Biochemist: The target is bacterial glycine cleavage system H protein: MADADTDPESPETRIPEELKFSEQHEWLSLDSDVGTIGITDYAQSELGDIVFVELPGVGDVLETGQAFGTVEAVKTVEDLYSPVSGEILEVNETLEESAEQVNADPYGDGWMIKVRLSNAGEVEELLTPEGYRDLIVDA

The starting nanobody is: QVQLQESGGGLVQAGGSLRLSCAASGSDISDHSMGWYRQAPGKQREFVAISGFLGPTYAGSVKGRFTISRDNAKNTVYLQMNSLEPEDTAVYYCNVFIDLQNYWGQGTQVTVSA

Structure prediction before any mutation:
């Protein structure tokens, strides 16, 4: 059921059932009014080996859909977009030394920022796991 | 310094089409994502379309009606807007993200009359 995303025409990818997702391939894990954000297993696999992650500073204020950082893979660079509006509370500084954690553990040690949400209603506009699965199959 | 200039906005009847342009200067945008955002009166600015490595992404409200494209030789990104609705009325902004900075244009007004 949670692993029904084993489409035979696409690489197997994990889509945790407890998360919300954006069209830009970011995930949100919500605990009260604090959201943890990173890129999905699908996105890291499509980008390939990540060699550098550039993240902003604590205290920066983001609007939904605003770029906040950059990931650099061997052959491409992709911007990171916030799925929600809010103020950055934490940044995963370990990614400066261990960018490969985004590939190895995108939903855990590969987390990127934590934000205090300023508009909780935005979460309801994010994709469910099923909606995100449909998005990446239809791509 | 990166500068973005939007053009192509205007007044159009519902069901009509417009094509917005965003010309960039001060930096080569070929390897950077470009996006379109909009802000209606009394609302927060919202994402419309982004041209990125994994392909273009669109807000749900515009998917199937709007198309983002780019011409890197002209350092320009476009937004083709079809089947316009009054709810599309907003100031449309172009954006690029370079070196952890968001650069925004001045905006171009799109007004869709019933």
């Amino acid at each position: 059921m949670a692993d029904a995303d084993t489409d035979p025409e696409s690489p197997e990818t994990r889509i945790p059932e407890e998360l919300k997702f954006s069209e830009q391939h970011e995930w949100l894990s919500l605990d009260s009014d604090v959201g943890t954000i990173g890129i999905t297993d699908y996105a890291q696999s499509e980008l390939g080996d990540i060699v550098f992650v550039e993240l902003p500073g604590v205290g920066d204020v983001l609007e939904t859909g605003q770029a906040f950082g950059t990931v650099e893979a061997v052959k491409t660079v992709e911007d990171l977009y916030s799925p929600v509006s809010g103020e950055i509370l934490e940044v995963n500084e370990t990614l400066e030394e261990s960018a490969e954690q985004v590939n190895a553990d995108p939903y855990g040690d590969g987390w990127m920022i934590k934000v205090r949400l300023s508009n909780a209603g935005e979460v309801e506009e994010l994709l469910t796991p099923e909606g995100y699965r449909d998005l990446i199959v239809d791509a | 310094q990166v500068q973005l200039q939007e053009s192509g906005g205007g007044l159009v009847q519902a069901g009509g089409s417009l094509r917005l342009s965003c010309a960039a200067s001060g930096s080569d945008i070929s390897d950077h994502s470009m996006g379109w955002y909009r802000q209606a009166p009394g609302k927060q600015r919202e994402f419309v379309a982004i041209s990125g490595f994994l392909g273009p992404t669109y807000a749900g409200s515009v998917k199937g009606r709007f198309t983002i494209s780019r011409d890197n030789a002209k350092n320009t990104v476009y937004l083709q807007m079809n089947s316009l609705e009054p709810e599309d009325t907003a100031v449309y902004y172009c954006n690029v993200f370079i070196d952890l900075q968001n650069y925004w244009g001045q905006g171009t007004q799109v007004t869709v009359s019933a």

Numbering runs sequentially along each chain, without an antibody scheme. Where does the binder sit?

Structural biologist: On an acid-rich surface. CDR2 lies against target Q24, Y81 and the helix around E46, while CDR3 covers target A67 to G69. All structures and outcomes here are computational estimates, with nothing measured.

Biochemist: What does the first trial, S33Q+Y58W, do?

Structural biologist: Binder S33 touches target D79, and Y58 grazes target E23. The pair is predicted to be beneficial and carries forward. Q33 reaches target E78 too, binder F97 gains target T70, and W58 remains peripheral. Glutamine's longer reach may explain this, though neither mutation is isolated.

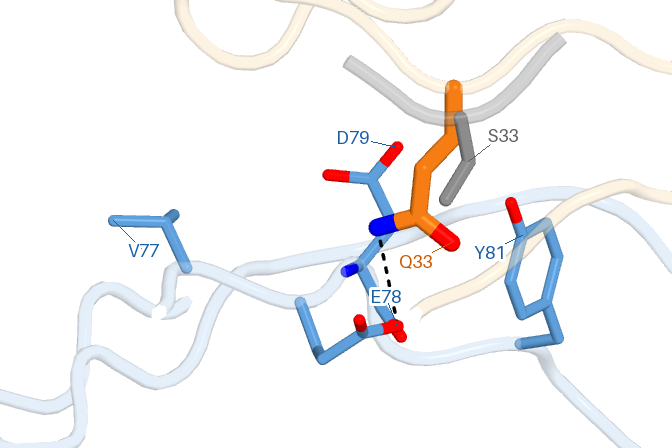
S33Q is shown near target E78 and D79, with the old side chain gray, the new orange and target residues blue. Only one of the repeated predictions is pictured each time, with dashes for its possible hydrogen bonds; the text follows the consensus of the predictions, so the two can differ.

Biochemist: And I50T+F53R?

Structural biologist: In CDR2, I50 rests against target Q24 and Y81, and F53 against target L47, T76 and E78. These mutations are expected to reduce affinity sharply. T50 loses Q24, R53 loses L47, and binder T57 loses its hydrogen bond to Q24. Positive charge apparently cannot replace nonpolar packing here, even on an acidic target.

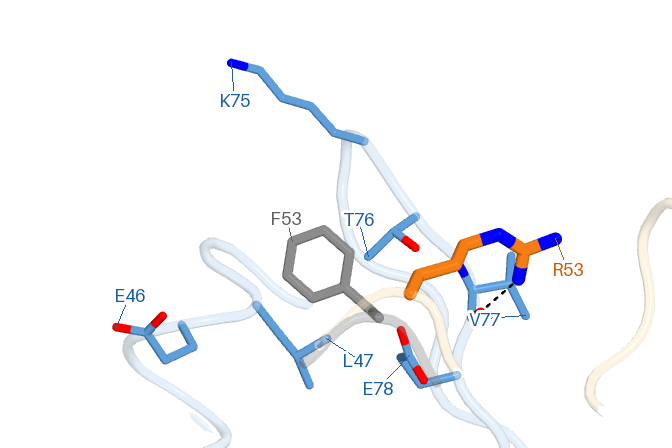
F53R is shown beside target L47, T76 and E78.

Biochemist: What about L54V+L100R?

Structural biologist: Binder L54 contacts target H25, A43 and E46; L100, in CDR3, meets target E54. The pair is predicted to be strongly deleterious. No reliable binding arrangement emerges, so I can only suggest that valine falls short or arginine fits poorly.

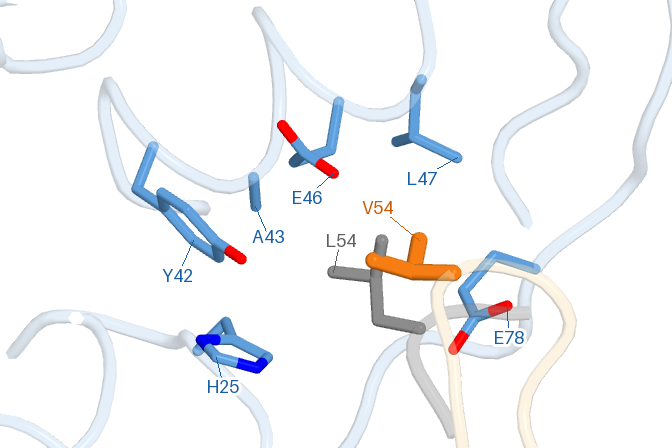
L54V appears with target H25, A43 and E46.

Biochemist: How does Q33E+G52I+A59R fare?

Structural biologist: Binder Q33 touches target E78 and D79, G52 skims target E78, and A59 has no lasting partner. The combination is expected to enhance affinity and becomes the best design so far. E33 hydrogen-bonds to target Y81 and the D79 backbone, I52 lies against target Q24 and Y81, and R59 forms a salt bridge with target E125. Together these probably outweigh the repulsion between E33 and the neighbouring target acids.

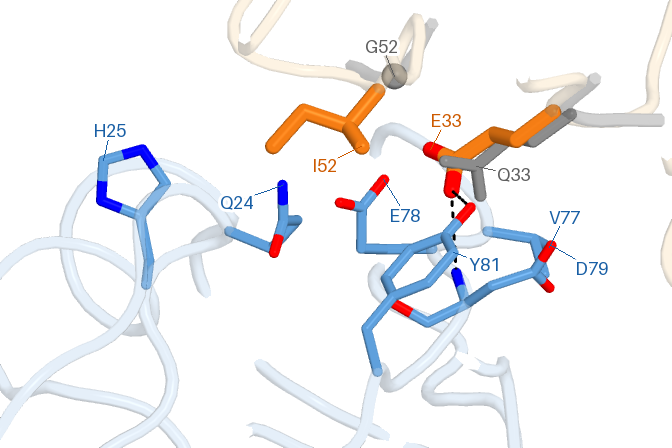
Q33E+G52I is shown among target Q24, E78, D79 and Y81.

Biochemist: Building on that, H32Y+I52G?

Structural biologist: Binder H32 has no persistent contact, while I52 covers target Q24 and Y81. This is expected to hurt. Y32 finds no partner, G52 only brushes target E78, and binder E33 loses its bond to the target backbone. Losing isoleucine's bulk is the likelier cause.

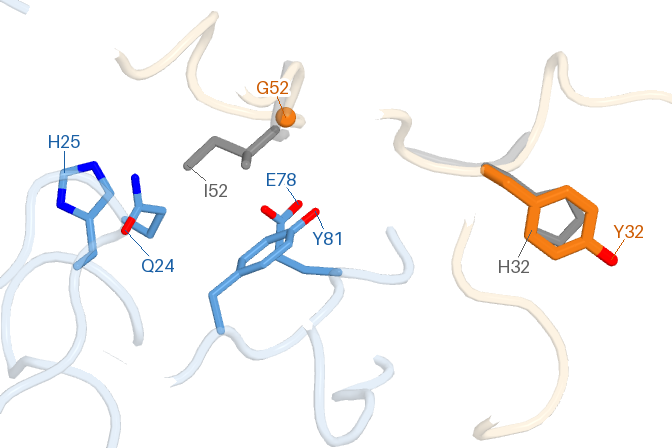
H32Y+I52G is drawn with target Q24, E78 and Y81.

Biochemist: What happens with L54P+W58F?

Structural biologist: Binder L54 spans target H25, A43 and E46, and W58 grazes target E23. Affinity is expected to fall steeply. P54 retains only E46, F58 stays marginal, and binder T57 trades its hydrogen bond with target Q24 for one to the E23 backbone. Proline probably underfills the site and constrains the loop.

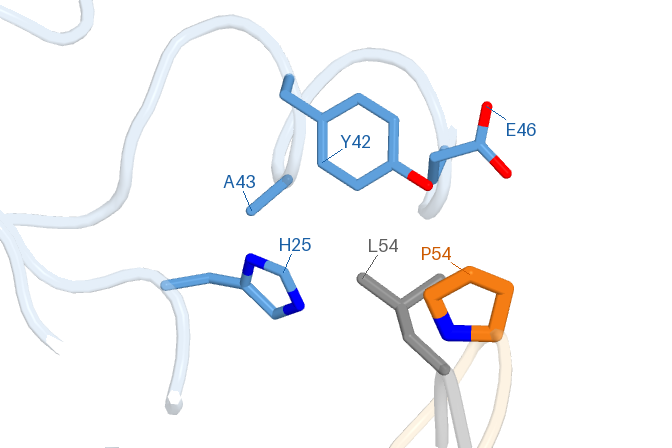
L54P is shown beside target H25, A43 and E46.

Biochemist: And F53Y+R59Y+L100S?

Structural biologist: Binder F53 touches target L47 and T76, R59 pairs with target E125, and L100 meets target E54 and G69. The trio is predicted to be highly deleterious. Its placement is uncertain, but it removes the salt bridge's positive charge and makes two nonpolar side chains more polar, any of which could matter.

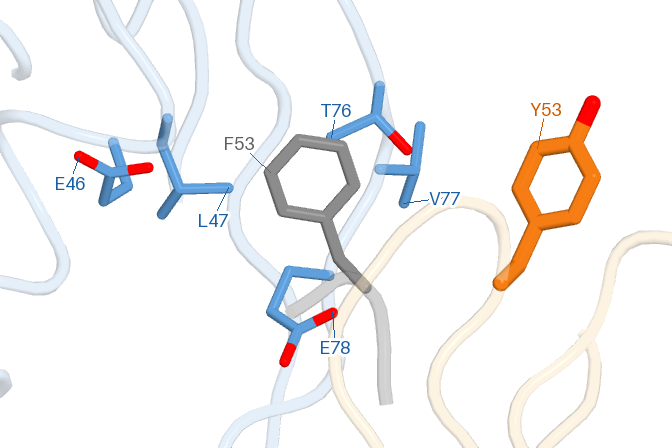
F53Y is overlaid on the earlier design's pose near target L47 and T76.

Biochemist: What of E33S+I52G+F97L?

Structural biologist: Binder E33 bonds to target D79 and Y81, I52 contacts target Q24 and Y81, and F97 covers target A67 to T70 and D79. This is expected to hurt badly. S33 keeps the Y81 bond but loses the backbone one, G52 gives up isoleucine's packing, and L97 misses target F68 and T70. Smaller side chains seem to thin the interface in several places.

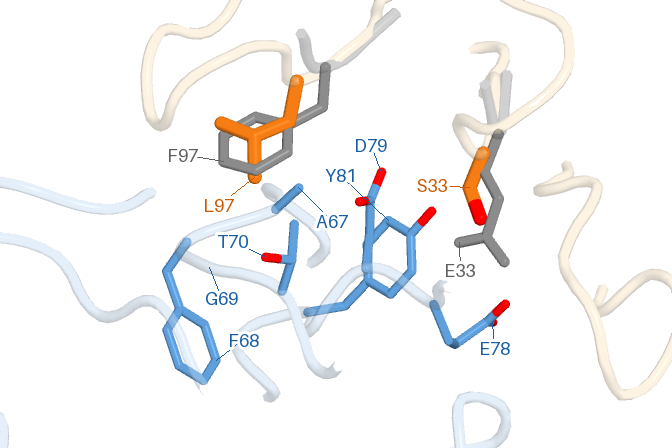
E33S+F97L appears with target F68, T70, D79 and Y81.

Biochemist: How about L54I+N102T?

Structural biologist: Binder L54 sits against target H25, A43 and E46; N102 touches target Q66 and hydrogen-bonds to the A67 backbone. The pair is expected to reduce affinity greatly. There is no dependable model of the contacts, though both replacements branch near the backbone, which may spoil their reach.

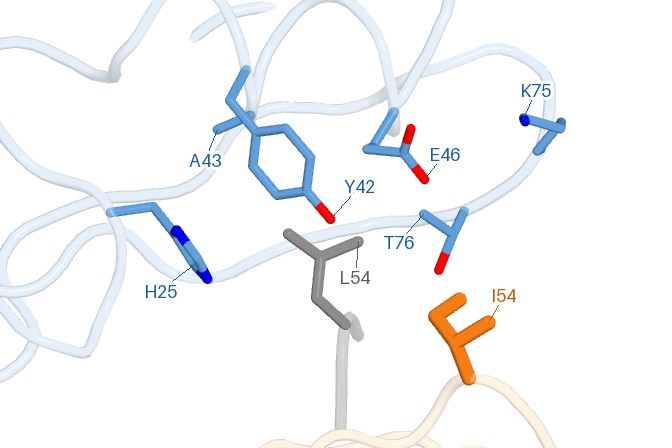
L54I is superimposed on the earlier pose beside target H25, A43 and E46.

Biochemist: And E33S+F53V+F97L?

Structural biologist: Binder E33 bonds to target D79 and Y81, F53 meets target L47 and T76, and F97 covers the target strand around G69. The prediction is strongly deleterious, with no convincing placement. Removing both aromatic rings plausibly sacrifices too much packing surface.

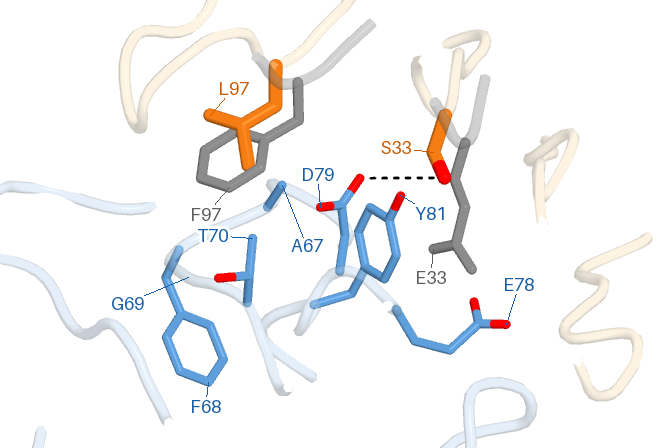
E33S+F97L is drawn near target F68, G69 and D79.

Biochemist: What does E33D+L100S do?

Structural biologist: Binder E33 reaches target Y81 and the D79 backbone; L100 touches target E54 and G69. The mutations are expected to hurt severely, and the new contacts are unresolved. Aspartate may keep the repulsion while falling short of the hydrogen bonds, and serine offers little to pack with.

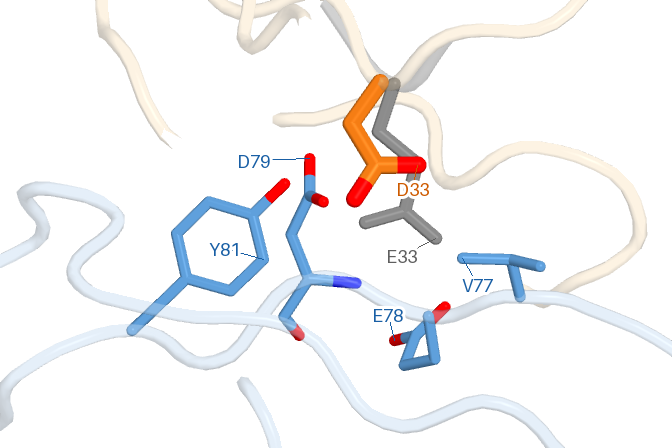
E33D is laid onto the earlier pose near target E78, D79 and Y81.

Biochemist: Next, L54Q+F97Y+L100F?

Structural biologist: Binder L54 meets the target helix at A43 and E46, while F97 and L100 share target G69. This is predicted to be markedly deleterious. Without a trustworthy complex, added polarity at 54 and 97 or crowding at 100 are only possible explanations.

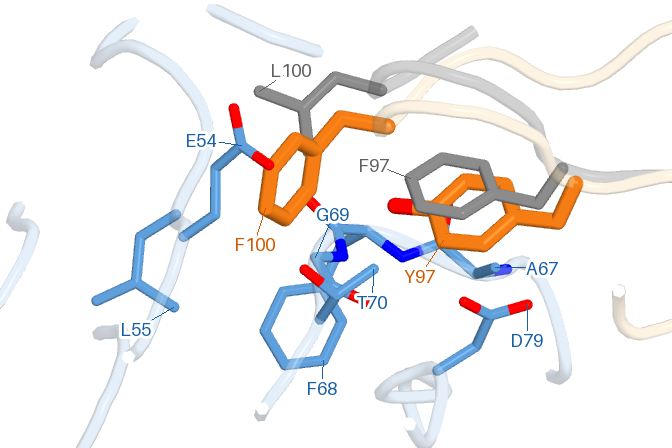
F97Y+L100F is overlaid on the earlier pose with target E54, G69 and D79.

Biochemist: And I50F+R59S?

Structural biologist: Binder I50 contacts target Q24 and Y81, and R59 pairs with target E125. A large reduction in affinity is expected. The binder has no clear placement; the ring may crowd its site, and serine cannot form the salt bridge.

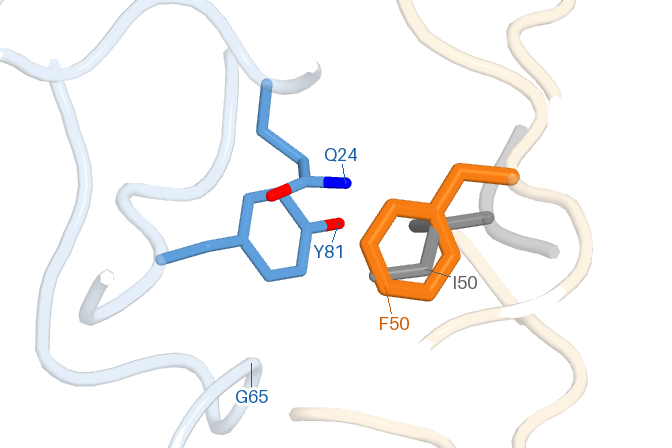
I50F is shown with target Q24, G65 and Y81.

Biochemist: What about F53Y+L54M+N102D?

Structural biologist: Binder F53 and L54 lean on the target helix at L47 and A43, and N102 bonds to the target A67 backbone. The set is expected to hurt substantially. Contacts cannot be assigned, but the CDR2 fit may suffer, and aspartate replaces a hydrogen-bond donor with negative charge near an acidic surface.

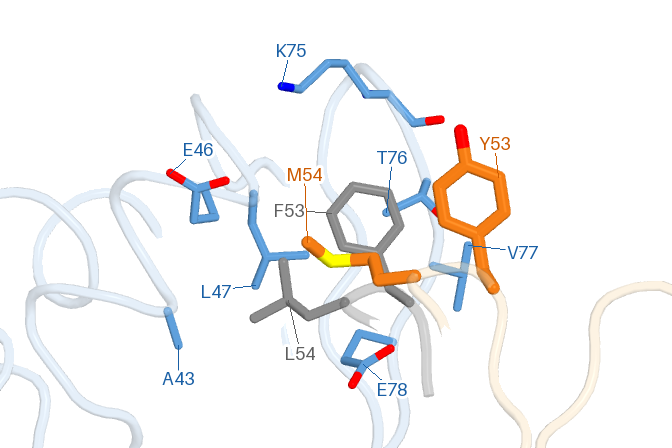
F53Y+L54M is placed on the earlier pose beside target A43, E46 and L47.

Biochemist: How does F53Q+F97L+L100W fare?

Structural biologist: Binder F53 touches target L47 and T76, F97 spans target A67 to T70, and L100 meets target E54 and G69. It is predicted to be severely deleterious, leaving the binding geometry uncertain. Both phenyl rings are gone, and tryptophan may be too bulky.

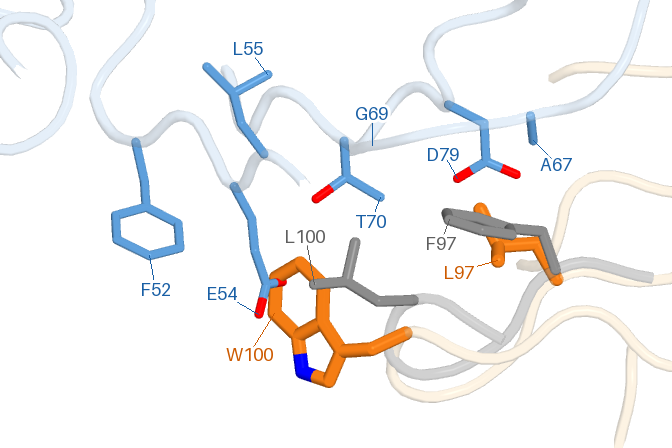
F97L+L100W is superimposed on the earlier pose near target E54, G69 and T70.

Biochemist: And I50V+L54V+L100I?

Structural biologist: These binder residues touch target Y81, A43 and E54 respectively, among others. The mutations are expected to reduce affinity heavily, and no credible arrangement results. All remain hydrophobic, suggesting that length and branching matter at one or more of these positions.

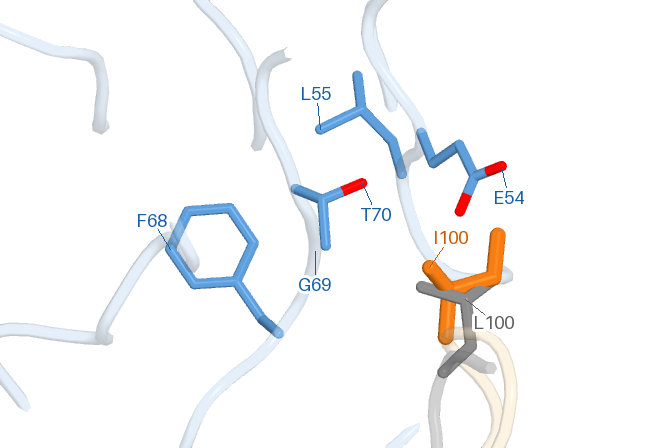
L100I appears beside target E54, L55 and G69.

Biochemist: What happens with I50Y+F53K+L54S?

Structural biologist: Binder I50 meets target Q24 and Y81, while F53 and L54 contact the target helix. The predicted effect is strongly deleterious. No reliable contacts explain it, but adding bulk, charge and polarity could disrupt CDR2's nonpolar face.

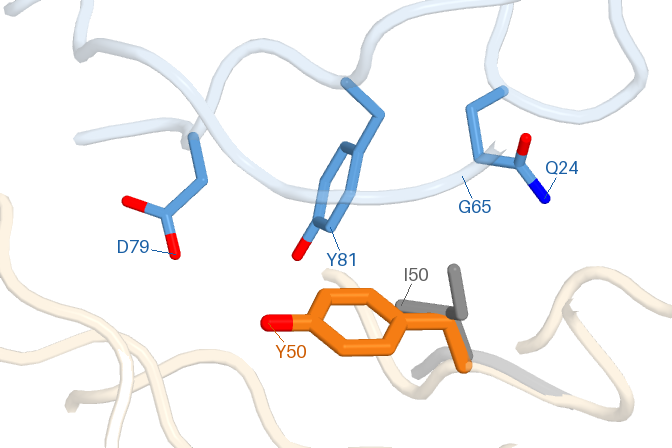
I50Y is overlaid on the earlier pose near target Q24 and Y81.

Biochemist: And F53L+N102E?

Structural biologist: Binder F53 rests on target L47 and T76, and N102 engages target Q66 and A67. The pair is expected to hurt greatly, with no settled orientation. Leucine may cover less than the ring, and glutamate cannot donate asparagine's hydrogen bond.

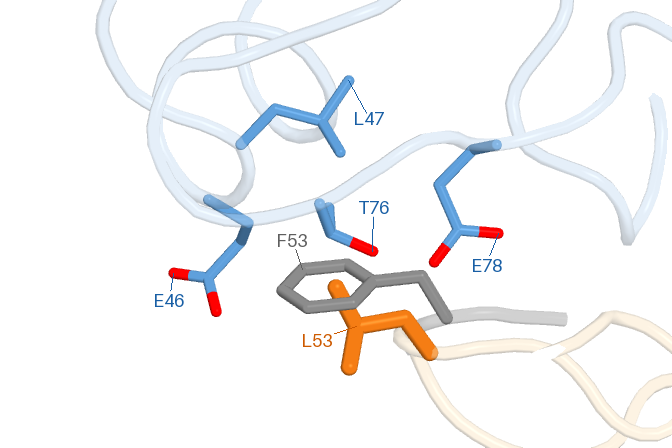
F53L is drawn with target L47, T76 and E78.

Biochemist: Which design is best overall?

Structural biologist: The one from the fourth trial, carrying S33E+G52I+Y58W+A59R relative to the start. Its interface is confidently modelled, and its predicted binding is far better than the starting design's: QVQLQESGGGLVQAGGSLRLSCAASGSDISDHEMGWYRQAPGKQREFVAISIFLGPTWRGSVKGRFTISRDNAKNTVYLQMNSLEPEDTAVYYCNVFIDLQNYWGQGTQVTVSA

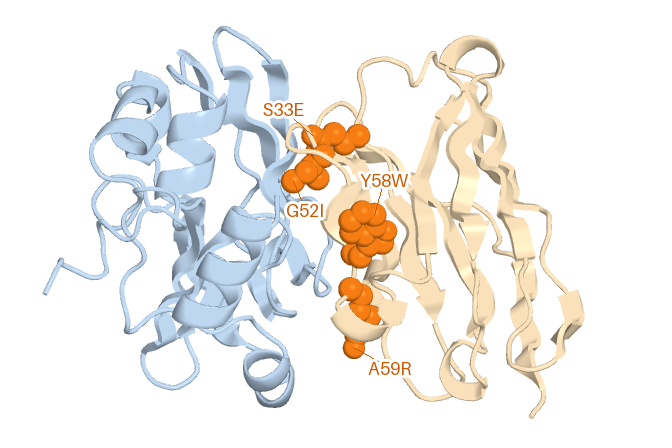
The final complex shows the target in pale blue and the binder in pale orange, with mutated side chains as orange spheres.

Biochemist: So what does this target want from a binder?

Structural biologist: The predictions favor closely fitted nonpolar side chains despite the acidic surface. That means binder I50 and I52 against target Q24 and Y81, binder F53 and L54 against the helix, and binder F97 and L100 over the strand around target G69. Around these, they favor binder E33 and N102 for hydrogen bonds and R59 opposite target E125. Binder Y37, Q44, R45, F47 and T57 also make contacts, but no trial varies them.

They argue against shrinking, enlarging or adding polarity to the nonpolar set, even against conservative swaps, and against acids at binder position 102. Because every trial combines mutations, each single-position preference remains an inference.